Client: The target is a bacterial DUF5666 domain-containing protein, and the design is a 68-residue minibinder.

Target sequence: MRILINCLTLLGLITHVMNADAHHSFAAEFSYELFGTKEGEVVEVHYVNPHTRVFIAVTNENGEKEIWDAQTHAVTTLLRAGWRRDTLKVGERITLQGNLGLENSRKLWIRTMTLENGTVITPDS

Starting binder: DEEFVIEVYEKYSIEELRAIIAQMQRNYDLLKNNPDLPPAERMKMESPEDYEDDIRYAKEVLAKKEAA

The two are predicted to dock like this:
Amino acid sequence: MRILINCLTLLGLITHVMNADAHHSFAAEFSYELFGTKEGEVVEVHYVNPHTRVFIAVTNENGEKEIWDAQTHAVTTLLRAGWRRDTLKVGERITLQGNLGLENSRKLWIRTMTLENGTVITPDS
Amino acid sequence: DEEFVIEVYEKYSIEELRAIIAQMQRNYDLLKNNPDLPPAERMKMESPEDYEDDIRYAKEVLAKKEAA
């Protein structure tokens, strides 16, 4: 599981930087209509532009842990929303609400993030 | 906090920074010239104000790397 996440994260990062134009369409990765709530433990946080990625381990209905790739804005936007370097910690249990990825891709575009201490962050605001 | 943004851009190569700056500039221009841009295209974008800041920071880092 961790090896797959690390490989996918590295490939995603490299592809994003080298092919930025190809990855900006929301509808190419996310459903405009499907919303979901996912609760899990933060495994990794990648502060990269244009989109920060938060990887969380979510326990599914079968009791199995799945890694979700939760995506959000660039760091400058996150700072304006109150999301600073120390806001989110690896190992922290958080709740995310947002648009789900296409084709059961285990992706989420973050609309609302609730931290373990109850703080609510809305990156779009 | 500005230190955090600078650190993000410092991780990129000169070539990557140039590509990122060009993309942010294109998105900034698109937002300024197209108030009716579809929601799907804007949802993953930053505000024009945030693009202005990001472009400034990225250019500062690029200039620093080019001088070294």
């Amino acid at each position: 599981m961790r090896i797959l996440i690390n490989c996918l994260t590295l490939l995603g990062l490299i592809t994003h930087v080298m092919n930025a134009d190809a990855h900006h369409s929301f509808a190419a990765e996310f459903s405009y209509e499907l919303f979901g709530t996912k609760e899990g433990e933060v495994v990794e946080v990648h502060y990269v532009n244009p989109h920060t990625r938060v990887f969380i381990a979510v326990t599914n209905e079968n009791g199995e842990k799945e890694i979700w790739d939760a995506q959000t804005h660039a760091v400058t936007t996150l700072l304006r929303a109150g999301w600073r370097r120390d806001t989110l910690k690896v190992g922290e249990r958080i709740t995310l609400q947002g648009n789900l990825g296409l084709e059961n891709s285990r992706k989420l575009w973050i609309r609302t993030m609730t931290l373990e201490n109850g703080t609510v962050i809305t990156p779009d605001s | 906090d500005e230190e955090f943004v600078i650190e993000v851009y410092e991780k990129y190569s000169i070539e990557e920074l140039r590509a990122i700056i060009a993309q942010m500039q294109r998105n900034y221009d698109l937002l300024k010239n197209n108030p009716d841009l579809p929601p799907a295209e804007r949802m993953k974008m930053e505000s024009p104000e945030d693009y202005e800041d990001d472009i400034r920071y990225a250019k500062e880092v690029l200039a620093k790397k080019e001088a070294a």

Where do they meet?

Consultant: The binder's first helix lies against target Tyr47, Val75 and Arg85. Its third helix meets an aromatic patch of Phe26, His51 and Trp109, and the acidic stretch that follows faces target His73, Thr76, Thr77 and Arg80. All structures and outcomes here come from a model, so they are plausible but unmeasured.

Client: What does F4L do, in the first helix?

Consultant: Computed binding goes down. Binder Phe4 rests against target Tyr47, Val75 and Arg85, whereas leucine misses Tyr47, probably because it lacks the ring's reach. The salt bridge from binder Asp1 to target Arg84 also goes. The starting design remains the running best.

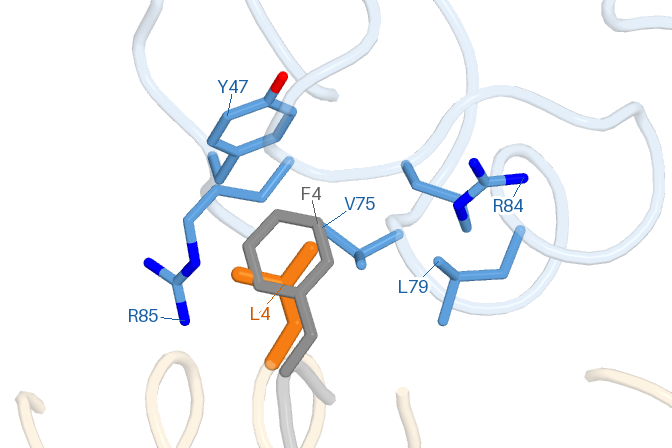
F4L near target Tyr47, Val75 and Arg85, with the old side chain gray, the new one orange and target residues blue. In every panel, a dashed line is a polar contact in that particular model; the discussion ignores those that don't recur across predictions.

Client: And F4W?

Consultant: Predicted affinity is about the same, so the replacement is not kept. Tryptophan retains phenylalanine's partners and adds target Leu79, Trp83 and Arg84. However, binder Val8 loses touch with target Val75, and binder Glu46 no longer rests on target Ala74. A wider footprint brings no net gain in this variant.

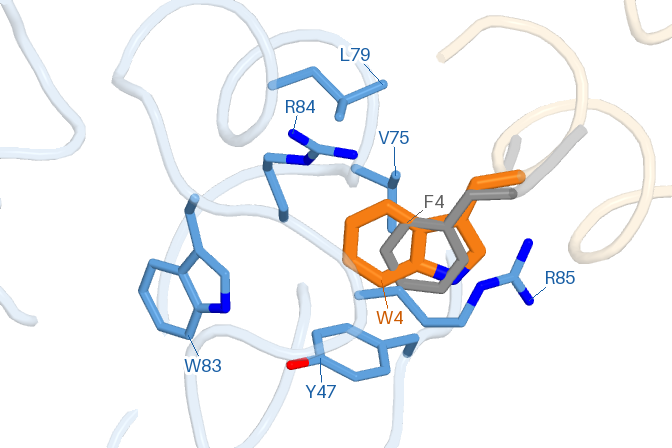
F4W among target Tyr47, Val75, Leu79, Trp83, Arg84 and Arg85.

Client: How does V5H+A19M+M43Q fare?

Consultant: It is a far poorer predicted binder, and the model cannot place it reliably. In the running best, binder Val5 only grazes the target and Ala19 has no lasting partner, but Met43 in the third helix nestles against target Phe26, Tyr32, Trp109 and Arg111. A polar amide may suit those rings badly, though the blame cannot be assigned to one replacement.

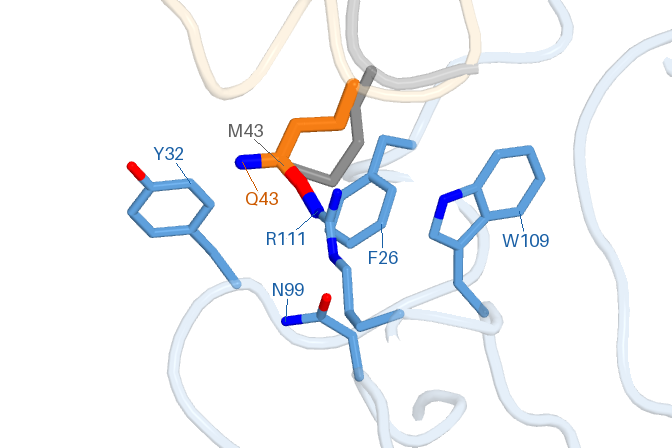
M43Q with target Phe26, Tyr32, Trp109 and Arg111.

Client: What about Y9Q+E46Q+Y57S?

Consultant: Computed binding holds roughly level, and the starting design stays. Binder position 9 gives up its hydrogen bond to target Asn49. In the binder's loop, Gln46 still bonds to target Thr77 but loses glutamate's contacts with His73 and Ala74. Position 57 has no stable contact either way. The contacts do not explain why these losses cost so little.

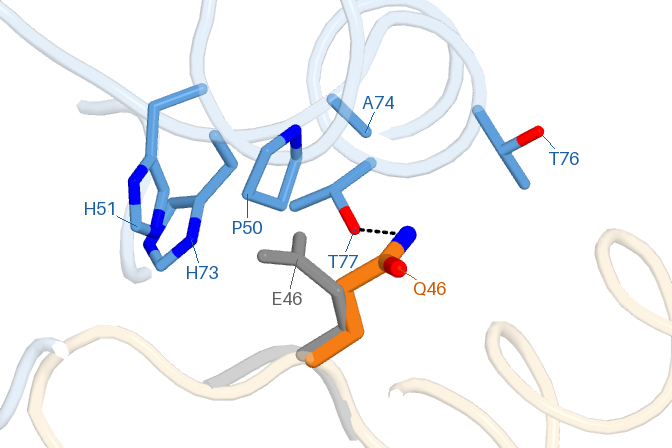
E46Q beside target His73, Ala74 and Thr77.

Client: And E16Q+A40E+D54N?

Consultant: This variant is inferior by the score and is dropped. Binder Asn54, in the fourth helix, preserves aspartate's hydrogen bond to target Thr76, binder Glu40 settles against target Tyr32, and position 16 stays unengaged. Binder Val5 gains target Thr76 while Val8 loses target Val75. No clear cause emerges.

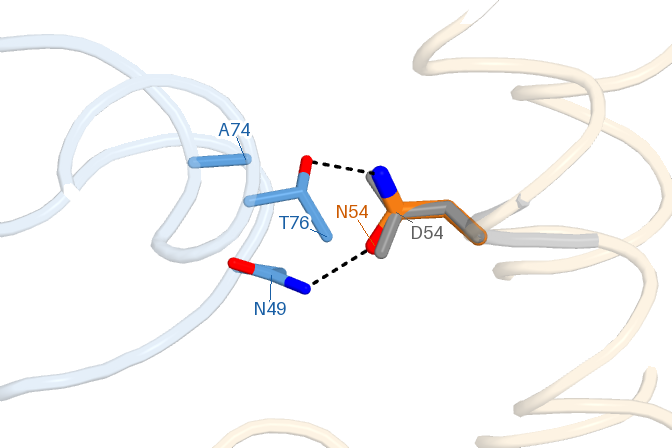
D54N near target Asn49, Ala74 and Thr76, with the old binder laid onto the new pose.

Client: What happens with K44I, in the third helix?

Consultant: Predicted affinity is higher, making this the running best. Isoleucine forfeits lysine's salt bridge to target Glu29, but keeps contact with Phe26, His51 and Trp109, holds the backbone hydrogen bond to His51, and adds Ser25. Binder Ala40 and Glu41 also engage the target's Ser25 and Phe26 stretch, though Met43 slips off target Tyr32. A branched hydrocarbon probably suits this aromatic patch better than a charged side chain.

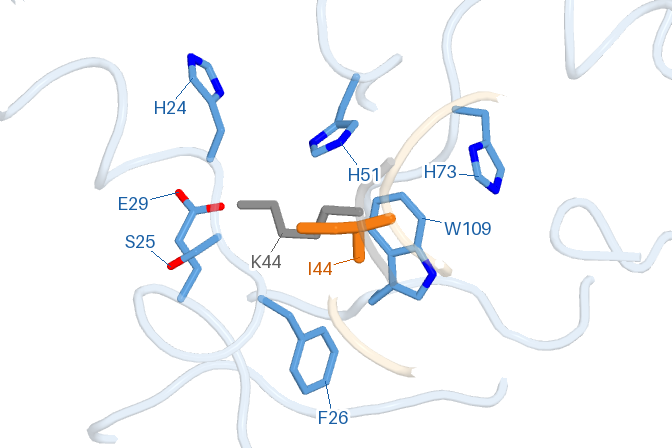
K44I with target Ser25, Phe26, Glu29, His51 and Trp109.

Client: What does F4W do with Ile44 present?

Consultant: Computed binding goes up, and Trp4 joins Ile44 in the running best. The larger ring again extends to target Leu79, Trp83 and Arg84, plausibly burying more surface, and binder Glu41 gains a hydrogen bond to target Ser25. Tryptophan has the same partners as in the earlier F4W variant, so its benefit appears to depend on the rest of the binder.

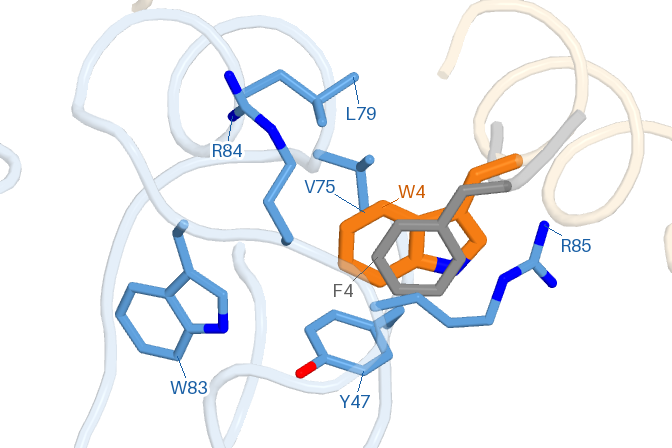
F4W with target Tyr47, Val75, Leu79, Trp83, Arg84 and Arg85.

Client: How about Y12N, in the loop after the first helix?

Consultant: That gives a poorer predicted binder, so Tyr12 stays. The tyrosine hydrogen-bonds to the backbone of target Asn49, a distance asparagine is probably too short to span. Binder Ile20 also loses its contact with Asn49, and Ala40 comes off target Phe26.

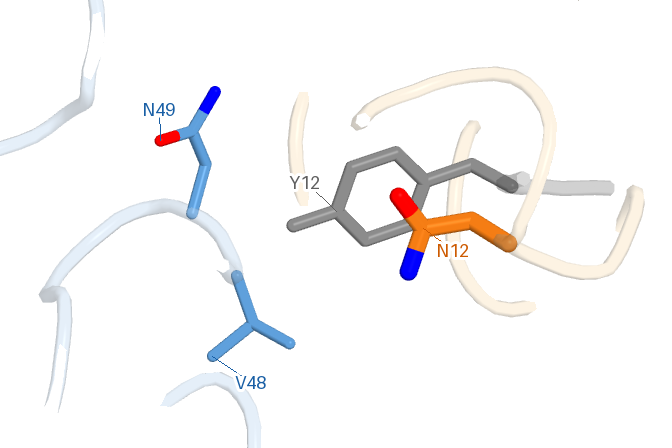
Y12N beside target Val48 and Asn49.

Client: And W4Q+R26Y+M43F?

Consultant: Predicted affinity is far lower, with no dependable arrangement of the complex. The variant removes binder Trp4's broad contact, Arg26's salt bridge to target Asp21, and Met43's fit against target Phe26, Trp109, Arg111 and Asp124. Disturbing separate parts of the interface together may be too much, but their shares are unknown.

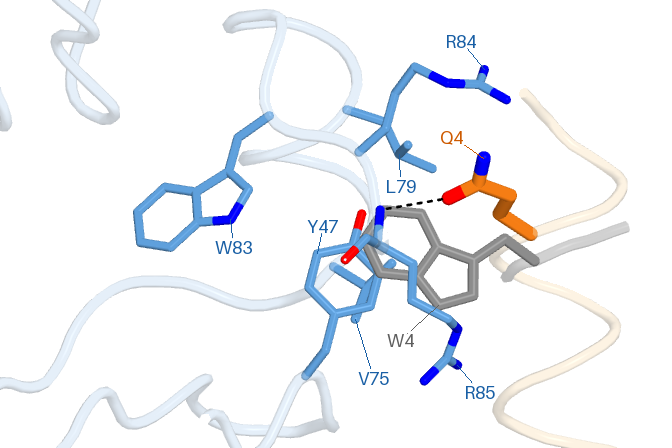
W4Q with target Tyr47, Val75, Leu79 and Trp83.

Client: What comes of E46D?

Consultant: It is about equal by the score, and Glu46 stays. The shorter acid still hydrogen-bonds to target His73 and Thr77, which may be why it is tolerated. It no longer lies snugly against His73, and binder Glu41 loses its bonds to target Ser25 and Phe26, at no evident cost.

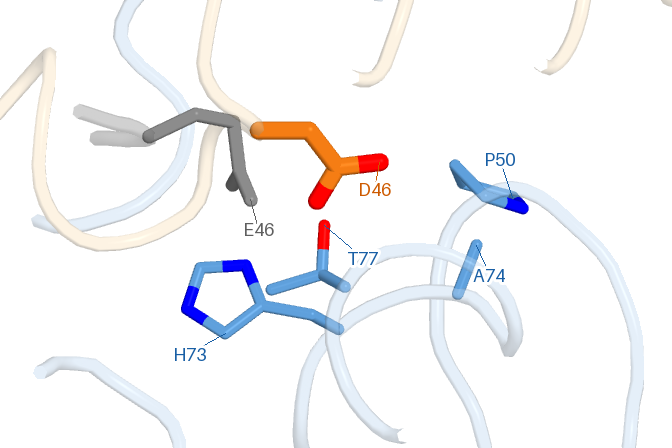
E46D near target His73, Ala74 and Thr77.

Client: What about E15V, in the second helix?

Consultant: Computed binding hardly moves, so the running best stands. Neither glutamate nor valine makes lasting contact with the target, so the added hydrophobic surface presumably has nothing to bury against.

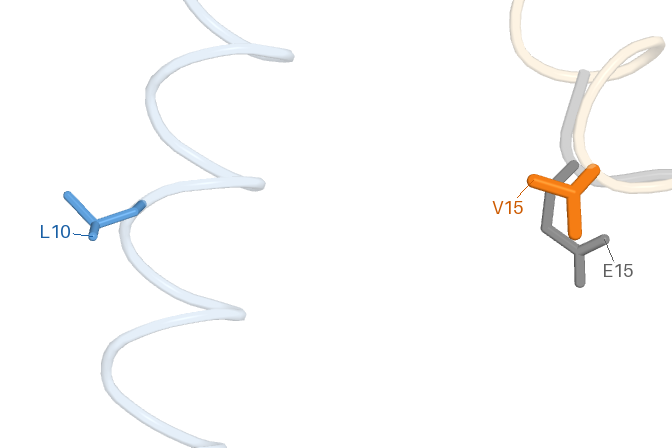
E15V with target Leu10.

Client: And E16Q alone?

Consultant: Predicted affinity is essentially unchanged, and it is not adopted. Neither side chain engages the target, although binder Glu41 loses its bond to target Ser25. This suggests that the decline with E16Q+A40E+D54N involves the other replacements, though the surrounding design differs.

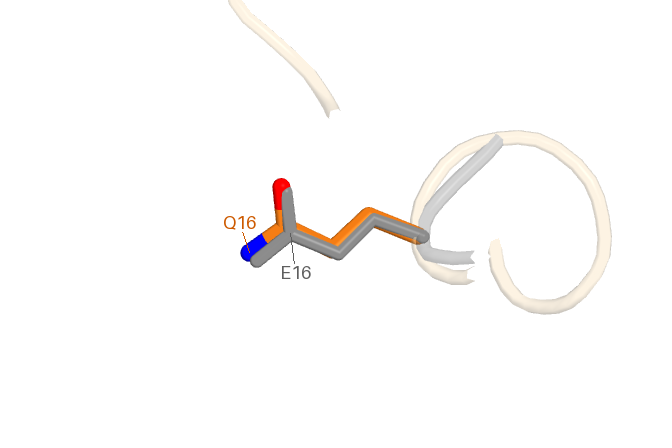
E16Q with the old binder laid onto the new pose and no target residue near enough to draw.

Client: How does A19T compare?

Consultant: It is neither a better nor a poorer predicted binder, and Ala19 stays. This second-helix position has no steady partner with either residue. Binder Asp1 lets go of target Leu79, and Glu41 loses its bond to target Ser25, so those interactions seem dispensable.

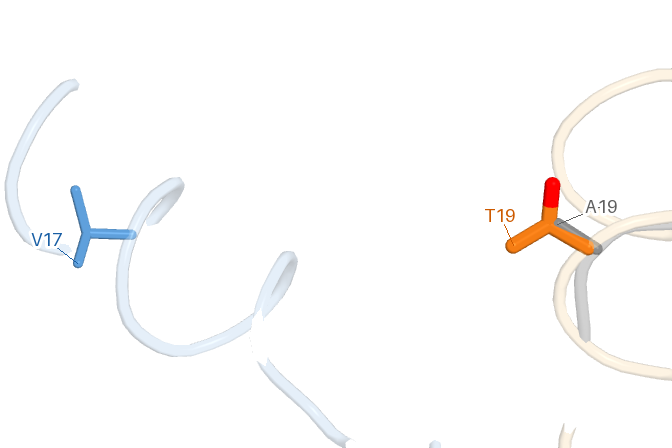
A19T with target Val17.

Client: What does W4D do?

Consultant: Computed binding goes down sharply. Aspartate forms a salt bridge with target Arg84 but abandons the ring's whole footprint, including Tyr47, Val75, Leu79 and Trp83. Binder Lys11 also ends up near the like charge of target Arg85. A charge pair apparently cannot substitute for covering this largely hydrophobic surface, and Trp4 stays.

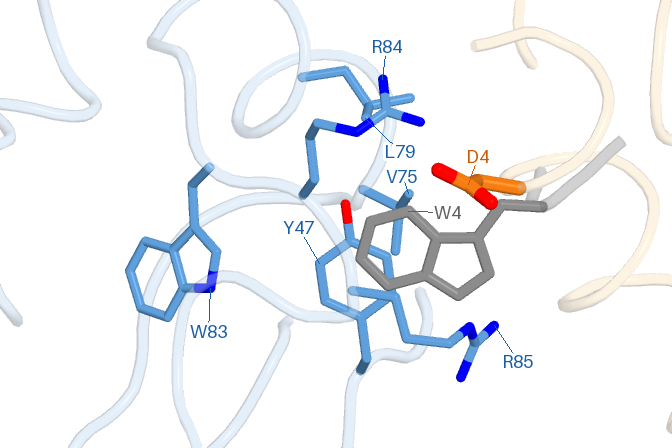
W4D among target Tyr47, Val75, Leu79, Trp83, Arg84 and Arg85.

Client: And its neighbor, E3Q?

Consultant: The variant roughly ties by the score and is not carried forward. Both side chains only brush target Arg85, so the charge here probably contributes little.

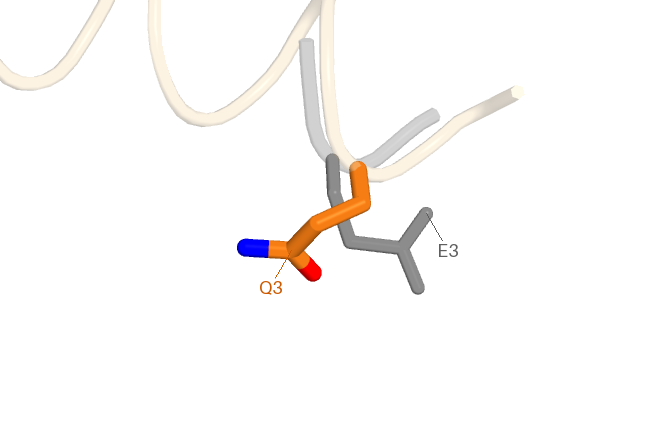
E3Q, with no target residue close enough to show.

Client: What about Y9F+Q25E+Y57L?

Consultant: It is superior by the score and becomes the running best. Without the hydroxyl, binder Phe9 in the first helix loses the hydrogen bond to target Asn49 and only skims that residue. Position 25 in the second helix has no regular partner before or after, and Leu57 in the fourth loses tyrosine's faint contact with target Thr76. These contacts do not account for the gain, and no single replacement can be credited.

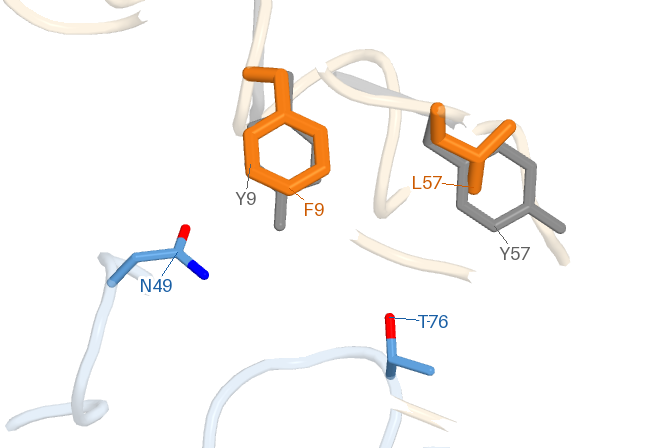
Y9F+Y57L with target Asn49 and Thr76.

Client: How does W4F fare in this design?

Consultant: Predicted affinity is lower, so tryptophan is retained. Phenylalanine covers target Tyr47, Val75 and Arg85 but falls short of Leu79, Trp83 and Arg84. Binder Phe9 gains contact with target Asn49, and Glu46 with target Ala74, apparently without making up for the smaller ring.

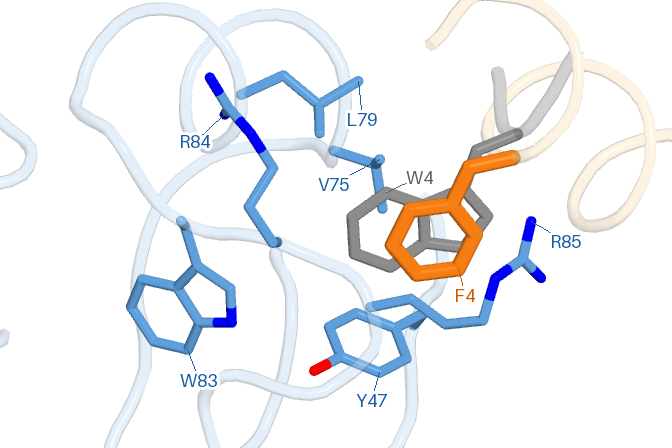
W4F with target Tyr47, Val75, Leu79, Trp83, Arg84 and Arg85.

Client: Which design is best overall?

Consultant: The one carrying F4W+Y9F+Q25E+K44I+Y57L. It is a far better predicted binder than the start, and its interface is modelled with confidence.

Final binder: DEEWVIEVFEKYSIEELRAIIAQMERNYDLLKNNPDLPPAERMIMESPEDYEDDIRLAKEVLAKKEAA

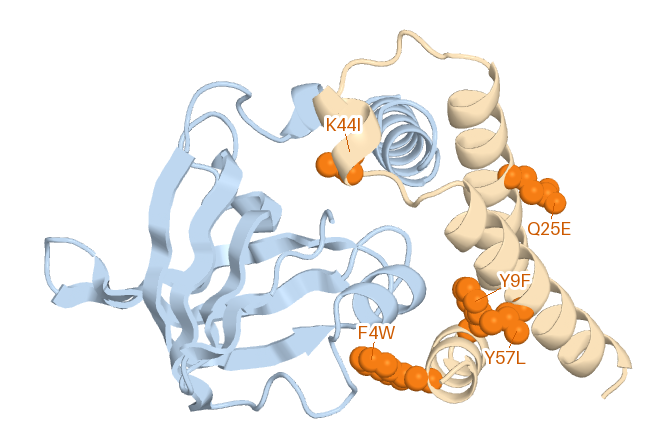
The whole final complex, with the target pale blue, the binder pale orange and side chains that differ from the start as orange spheres.

Client: So what does this target want from a binder?

Consultant: The predictions favor a large aromatic at binder position 4, spanning target Tyr47, Val75, Leu79 and Trp83. Tryptophan beats phenylalanine in the designs carrying Ile44. At the target's Phe26 and Trp109 patch, they favor hydrophobic isoleucine over lysine at binder position 44. Met43 looks worth keeping beside it, although no variant changes it alone.

Polar contacts complete the modelled interface. Binder Tyr12 reaches the backbone of target Asn49, and either acid at position 46 bonds to target His73 and Thr77. Binder Glu49, Asp50 and Asp53 pair with target Arg80, and Glu7 with target Arg85, though no variant tests those pairs.

The predictions argue against leucine or especially aspartate at binder position 4, against asparagine at 12, and for caution in replacing Met43. Single replacements at positions 3, 15, 16 and 19, which scarcely meet the target, offer no computed gain.